User: The target is a MarR family winged helix-turn-helix transcriptional regulator: MQDNPQAIGRITRCFAQFAVLHRTYLEFCRKALSDDGLSRTEIGLLLALTENCNAANDLCRALPLSKGMVSQALAALQKKELLVIDRSPEDRRVHPISLTPRGEAVVQRLERAASAFLARMMQGVEESEMARAEDTMKKIQQNMEQIKGTL

The starting binder is a nanobody: QVQLQESGGGLVQAGDSLRLSCAASGRTDSINTMGWFRQAPGKEREFVAASRWNEYYADSVKGRFTISRNNAKNTVYLQMNSLKPEDTAVYYCVASPRLFAYLLRRPENVDYWGQGTQVTVSS

The predicted pose of the binder on its target:
């Protein structure tokens, strides 16, 4: 990134916009699934599982939540019979998480809510605009990974 | 309409590797997820792998198979290492507009199927 003042200003506005978008997305999904009685944290966990975050440590890295909050939300989802956590004593660092058939039904409803929200959010956005945005985000993510390697 | 064309199948020995390819054509702008199923003789079709943002694998192939995708070519690949006789099956390329690749684990959630390519692993 070579044109620092303008690019820095644009990306900081994008960060704020992404935060609002993500919060709005979670809230839309929670309201659409209101009969399921799921908290926003529980919705966020289910969404993370659909993105191949299938162990407790992965969820702690992927979500801005403490270990305790992740553990509490996982326990709540397990009590609702939406997921199962493999607590094998042989691998204390990895507890695989899988959805039950009831959990999969909830995730199907969640997919419908997510698709409906995203379709409306993307009205008026051209495919070429998204392709350029994806290329730009890929470059930024590569730089972020390099920075993470030095922290 | 989306058409899927698999290639790369064949006869190999146990322990060998194969790489499957699948090219999508037609209205590919609606495809969010691509992946692979397989069907062994006398068995139902079973999920192998799916790719969208992240990769999903069946437990039986984790660590041995790798899915990758070239979005510019609308092509998905399945690198199959350390093949076993129980991997013998017809391998089907699949595609879907579904947002969540996790849901493609069920064949009823698949929108488009390829014709299949035979993989035979002899002992």

Where do they meet?

Advisor: Mainly along a target helix. In CDR3, binder L99, F100 and L103 cover the stretch from target V107 to L118, while binder Y102 lies against target T50 and L99. Binder R98 pairs with target E111, and binder R105 and R106 with target E104. CDR2 touches target loop residue N52. Numbering is sequential along each chain, not an antibody scheme. All structures and outcomes here are predicted, not measured.

User: Do R105E and R106T improve recognition of the target?

Advisor: No, predicted recognition worsens greatly. Both CDR3 arginines form salt bridges with target E104, and this variant has no reliable pose. Losing that attraction may matter, but the two effects cannot be separated.

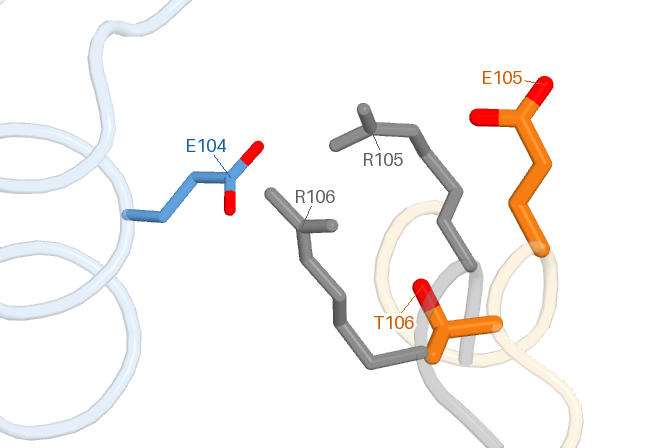
R105E and R106T beside target E104, with old side chains gray, new ones orange and target residues blue. Dashes in these pictures mark polar contacts in a single prediction; the text counts only contacts that most of the models share.

User: Is binding increased, decreased or unchanged by E55D?

Advisor: About unchanged, as modelled. Either acid at this CDR2 position hydrogen-bonds to target N52 through its backbone, so side-chain length probably matters little. The starting design remains the current lead.

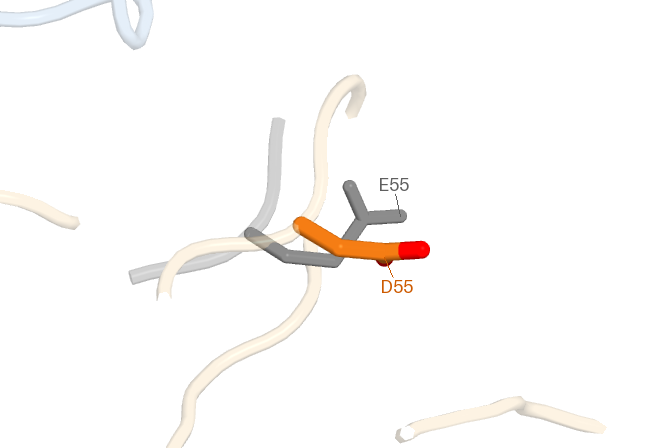
E55D, with no target residue close enough to draw.

User: Is L99G with R106F favourable?

Advisor: No, it is predicted to be strongly unfavourable. Binder L99 rests against target E111, A114 and L118, and binder R106 pairs with target E104. No dependable pose emerges after the replacements. Glycine may cost both packing and loop rigidity, though it is not tested alone.

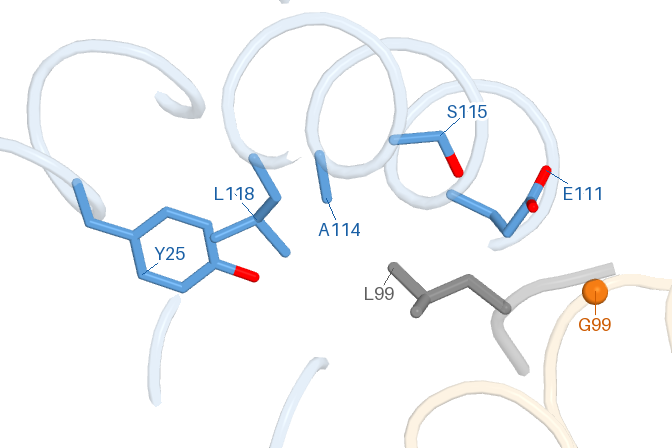
L99G among target Y25, E111, A114, S115 and L118.

User: How would binding shift with R52G?

Advisor: It is predicted to strengthen, making this the current lead. Neither residue at this CDR2 position touches the target consistently. However, neighbouring W53 now settles onto target A114, S115 and L118, while binder L99 leaves target A114 and L118. Glycine may give the tryptophan room to reach the helix.

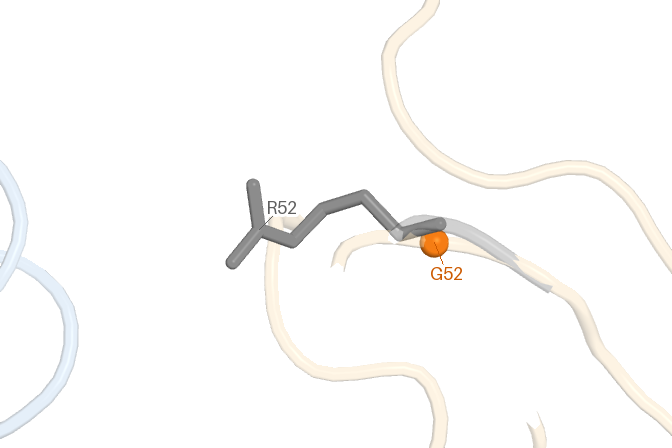
R52G, with the old binder laid onto the new pose and no target residue close enough to draw.

User: Does L103K improve recognition?

Advisor: No, modelled recognition worsens sharply. This CDR3 leucine sits against target V107 and Q108, and the lysine variant cannot be placed reliably. Partly burying a charge there is probably costly.

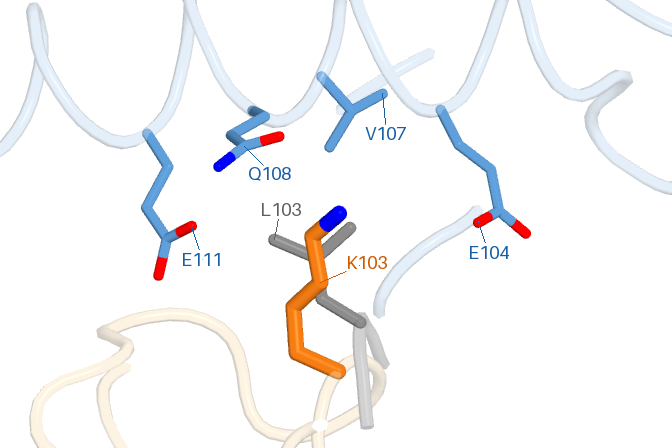
L103K near target E104, V107, Q108 and E111.

User: Classify the effect of Y102F with R105A.

Advisor: Predicted binding is greatly decreased. Phenylalanine keeps tyrosine's packing against target T50 and L99, but alanine loses the salt bridge to target E104. That loss is a plausible cause, although the missing hydroxyl could contribute.

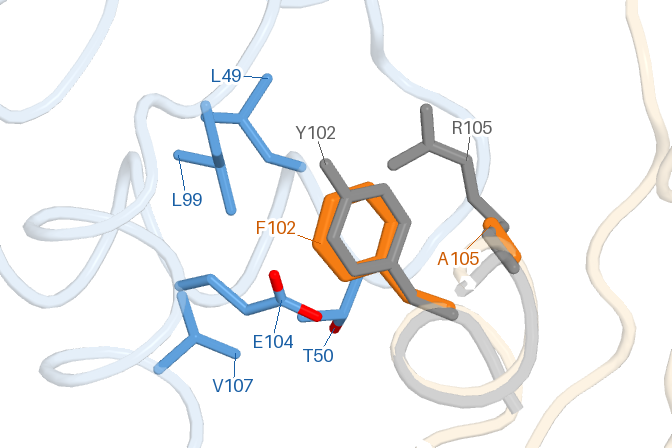
Y102F and R105A with target L49, T50, L99, E104 and V107.

User: Are D59L and Y102L favourable together?

Advisor: Yes, they are predicted to be favourable, and both enter the current lead. In CDR2, D59 only grazes target N54, whereas leucine lies against target N54 and P96. Binder L102 keeps target T50 and L99 and also reaches L49. Binder Y57 and K62 gain hydrogen bonds to target N54, though a few contacts elsewhere disappear. Better nonpolar fit at either position could explain the gain.

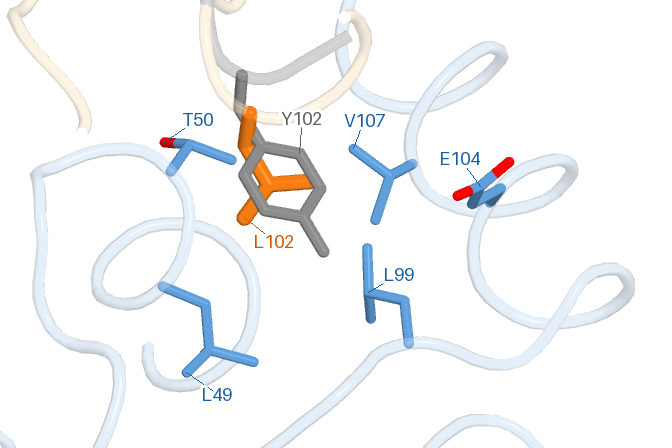
Y102L beside target L49, T50 and L99.

User: How would binding respond to R98H?

Advisor: It is expected to weaken. This CDR3 position still touches target Q108 and E111, but the salt bridge to E111 becomes a hydrogen bond. Mostly neutral histidine is probably a poorer partner for glutamate.

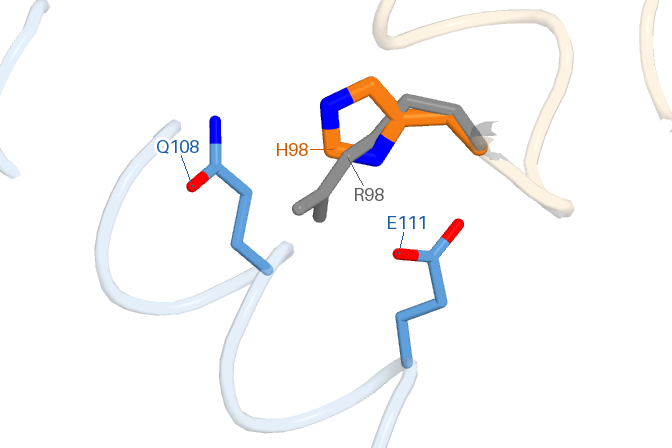
R98H beside target Q108 and E111.

User: Do Y57N and L103M improve recognition?

Advisor: No, computed recognition worsens. In CDR2, N57 retains the backbone hydrogen bonds to target N52 and N54, and methionine, like leucine, meets target V107 and Q108. The contacts do not explain the decline.

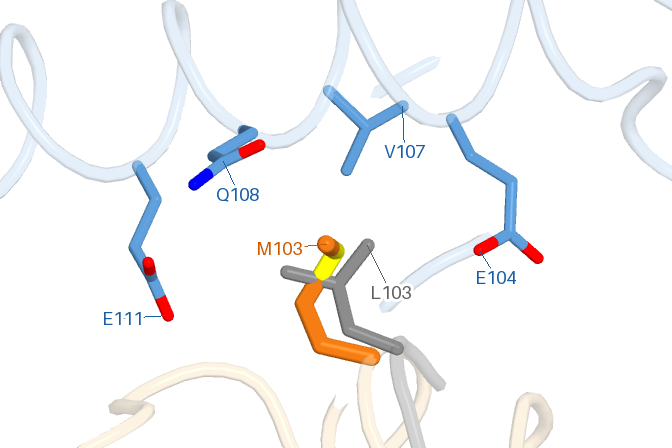
L103M near target E104, V107, Q108 and E111.

User: How would you classify E55W with L103M?

Advisor: Predicted binding is decreased. Binder E55 only brushes target E51 and N52, while tryptophan leans on N52. Methionine keeps target Q108 but loses V107, and binder L102 loses target L49. Both variants carrying L103M fare worse, which casts suspicion on it without isolating it.

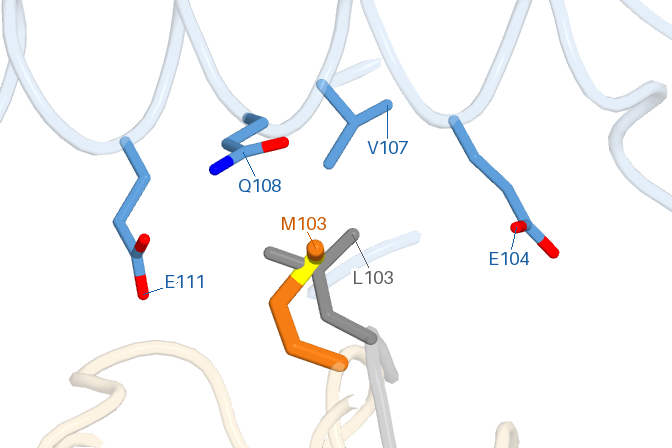
L103M with target E104, V107, Q108 and E111.

User: Is R98Y a favourable replacement?

Advisor: No, it is modelled as very unfavourable. Tyrosine touches and hydrogen-bonds to target Q108 but loses arginine's packing and salt bridge with target E111. Alongside the histidine result, this suggests that pairing with that glutamate matters.

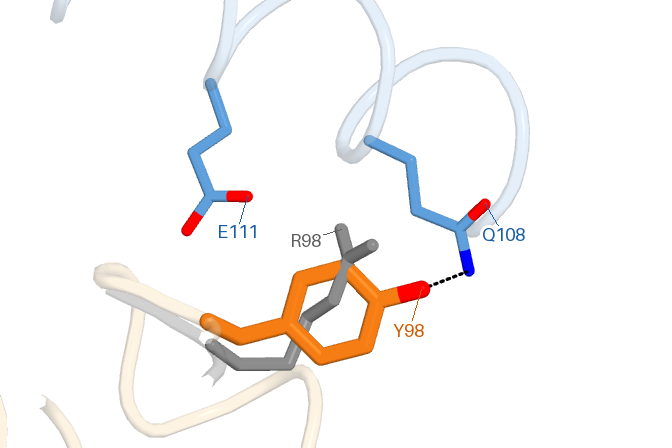
R98Y beside target Q108 and E111.

User: How would binding shift with Y57L and F100N?

Advisor: It is predicted to weaken greatly, leaving no convincing pose. In the current lead, Y57 bonds through its backbone to target N52 and N54, and F100 nestles among target T50, V107, L110 and E111. Small, polar asparagine probably fills that largely nonpolar pocket poorly, though Y57L may contribute.

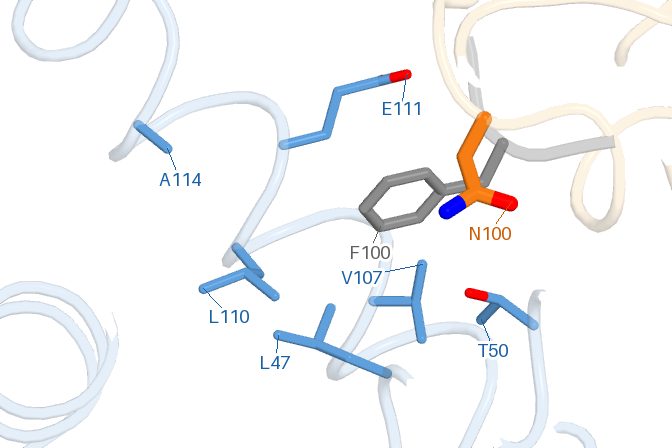
F100N among target L47, T50, V107, L110, E111 and A114.

User: Does L102S confer better recognition?

Advisor: No, predicted recognition is much worse. Leucine contacts target L49, T50 and L99, while serine reaches only T50. Binder Y57 also loses its hydrogen bond to target N54. Serine seems too small and polar to cover the two target leucines.

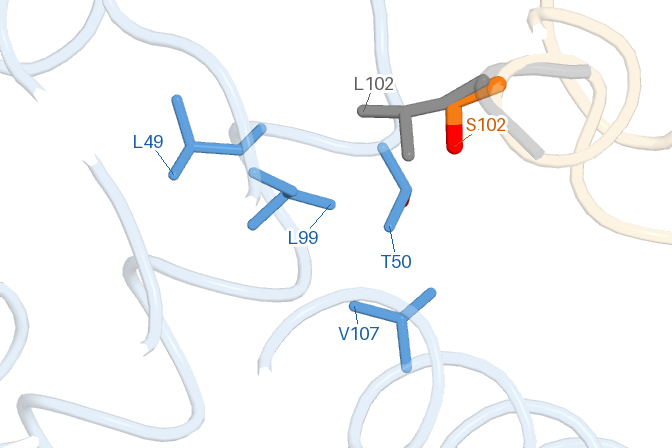
L102S beside target L49, T50, L99 and V107.

User: Classify N54K combined with L102S.

Advisor: Computed binding is sharply decreased. Binder N54, in CDR2, rests on target E51 in the current lead, but this variant has no trustworthy pose. L102S is already damaging alone, so lysine's effect is unclear.

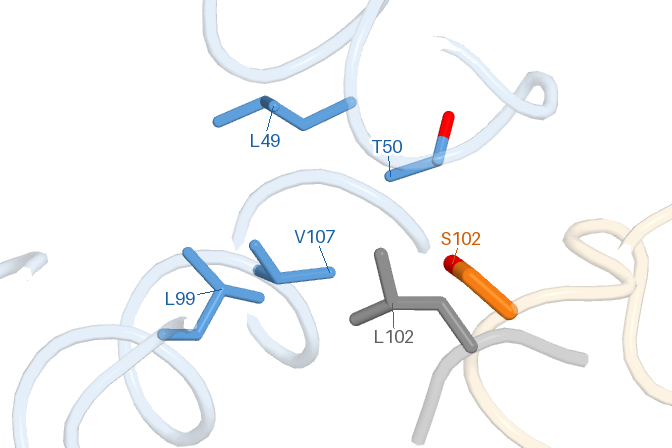
L102S with target L49, T50, L99 and V107.

User: Is Y56F with L59I favourable?

Advisor: It is predicted to be roughly neutral, and neither replacement is kept. Either ring lies against target N52, and isoleucine, like leucine, meets target N54 and P96. These conservative CDR2 changes appear to preserve the fit.

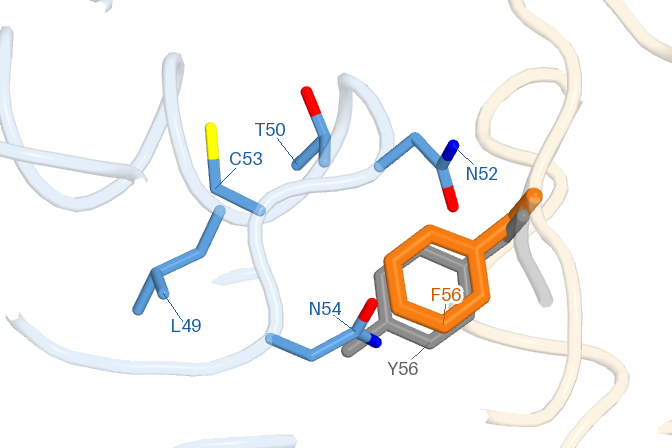
Y56F near target N52, C53 and N54.

User: What would Y57H and R106E do to binding?

Advisor: It is expected to strengthen, and this variant becomes the current lead. Histidine keeps the backbone hydrogen bonds to target N52 and N54. Binder E106 still touches target E104, but trades a salt bridge for neighbouring negative charges, normally a penalty. Binder N109 gains a hydrogen bond to target Q108, yet the contacts do not clearly explain the improvement, and neither replacement can take sole credit.

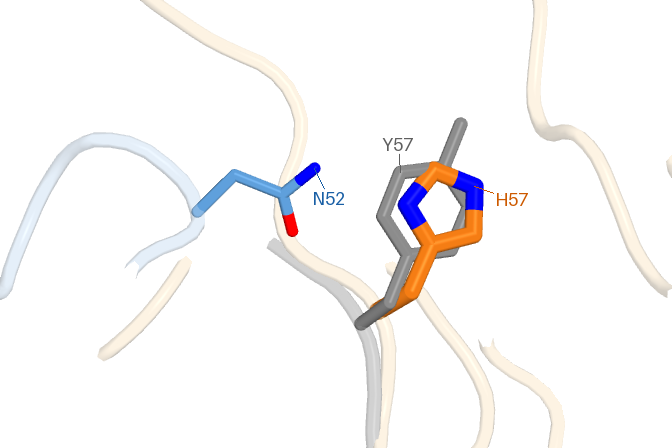
Y57H beside target N52.

User: Do Y56E and L103Y improve recognition?

Advisor: No, modelled recognition falls steeply, with no reliable pose. In the current lead, Y56 touches target N52 and hydrogen-bonds to C53 and N54, while binder L103 meets target V107 and Q108. Losing the ring at the loop, crowding the helix with tyrosine, or both could be responsible.

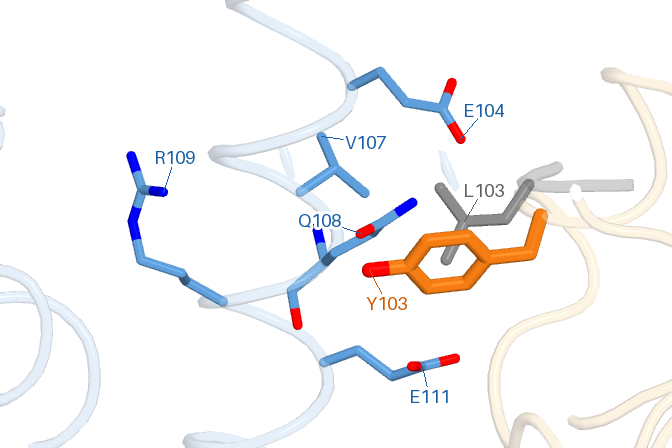
L103Y laid onto the earlier design's pose, near target E104, V107, Q108 and E111.

User: Is binding increased, decreased or unchanged by E106W?

Advisor: Essentially unchanged in the prediction, so glutamate stays. Tryptophan removes the like-charge pairing and lies against target L99 and E104 without evident benefit, suggesting a tolerant position.

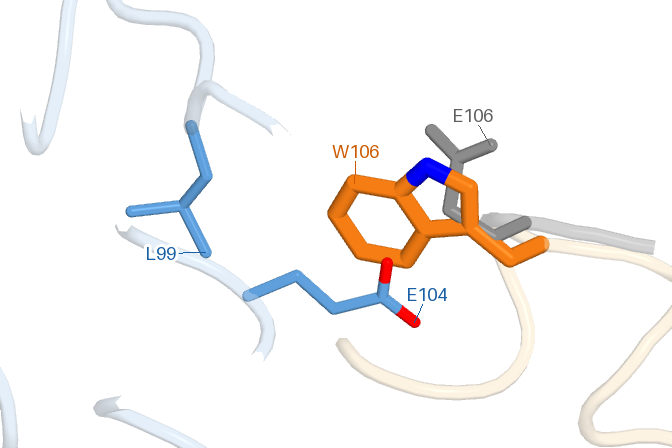
E106W beside target L99 and E104.

User: Which design is best overall?

Advisor: The one carrying R52G, Y57H, D59L, Y102L and R106E, which has a confidently modelled interface and is predicted to bind far better than the start: QVQLQESGGGLVQAGDSLRLSCAASGRTDSINTMGWFRQAPGKEREFVAASGWNEYHALSVKGRFTISRNNAKNTVYLQMNSLKPEDTAVYYCVASPRLFALLLREPENVDYWGQGTQVTVSS

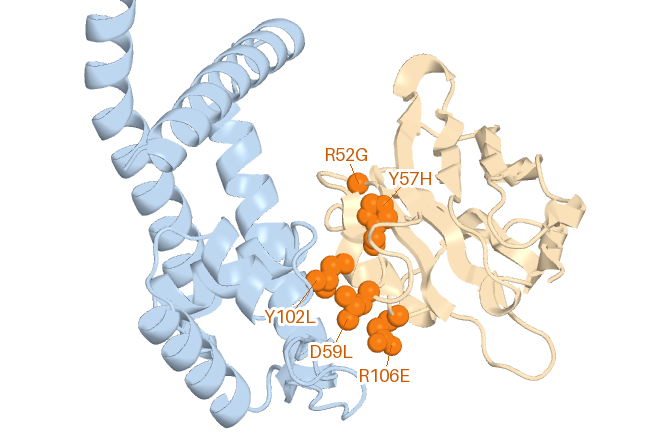
The whole final complex, with the target pale blue, the binder pale orange and side chains that differ from the start as orange spheres.

User: What does this target want from a binder?

Advisor: The predictions favour a nonpolar CDR3 core: binder F100 among target L47, T50, V107 and L110, binder L102 on target L49 and L99, and binder L103 on target V107 and Q108. Beside it, they favour binder R98 paired with target E111. Binder L99 and R105 seem worth keeping, although both are replaced only alongside other changes and R105 makes no steady contact in the final complex.

In CDR2, they favour glycine at 52, apparently letting W53 reach the target helix, and a branched nonpolar side chain at 59 against target N54 and P96. An aromatic ring at binder 56 and the backbone of 57 hold the target loop around N52. Binder 106 accepts varied chemistry.

The predictions argue against shrinking the core side chains, making them polar or charged, or giving up the arginine at binder 98.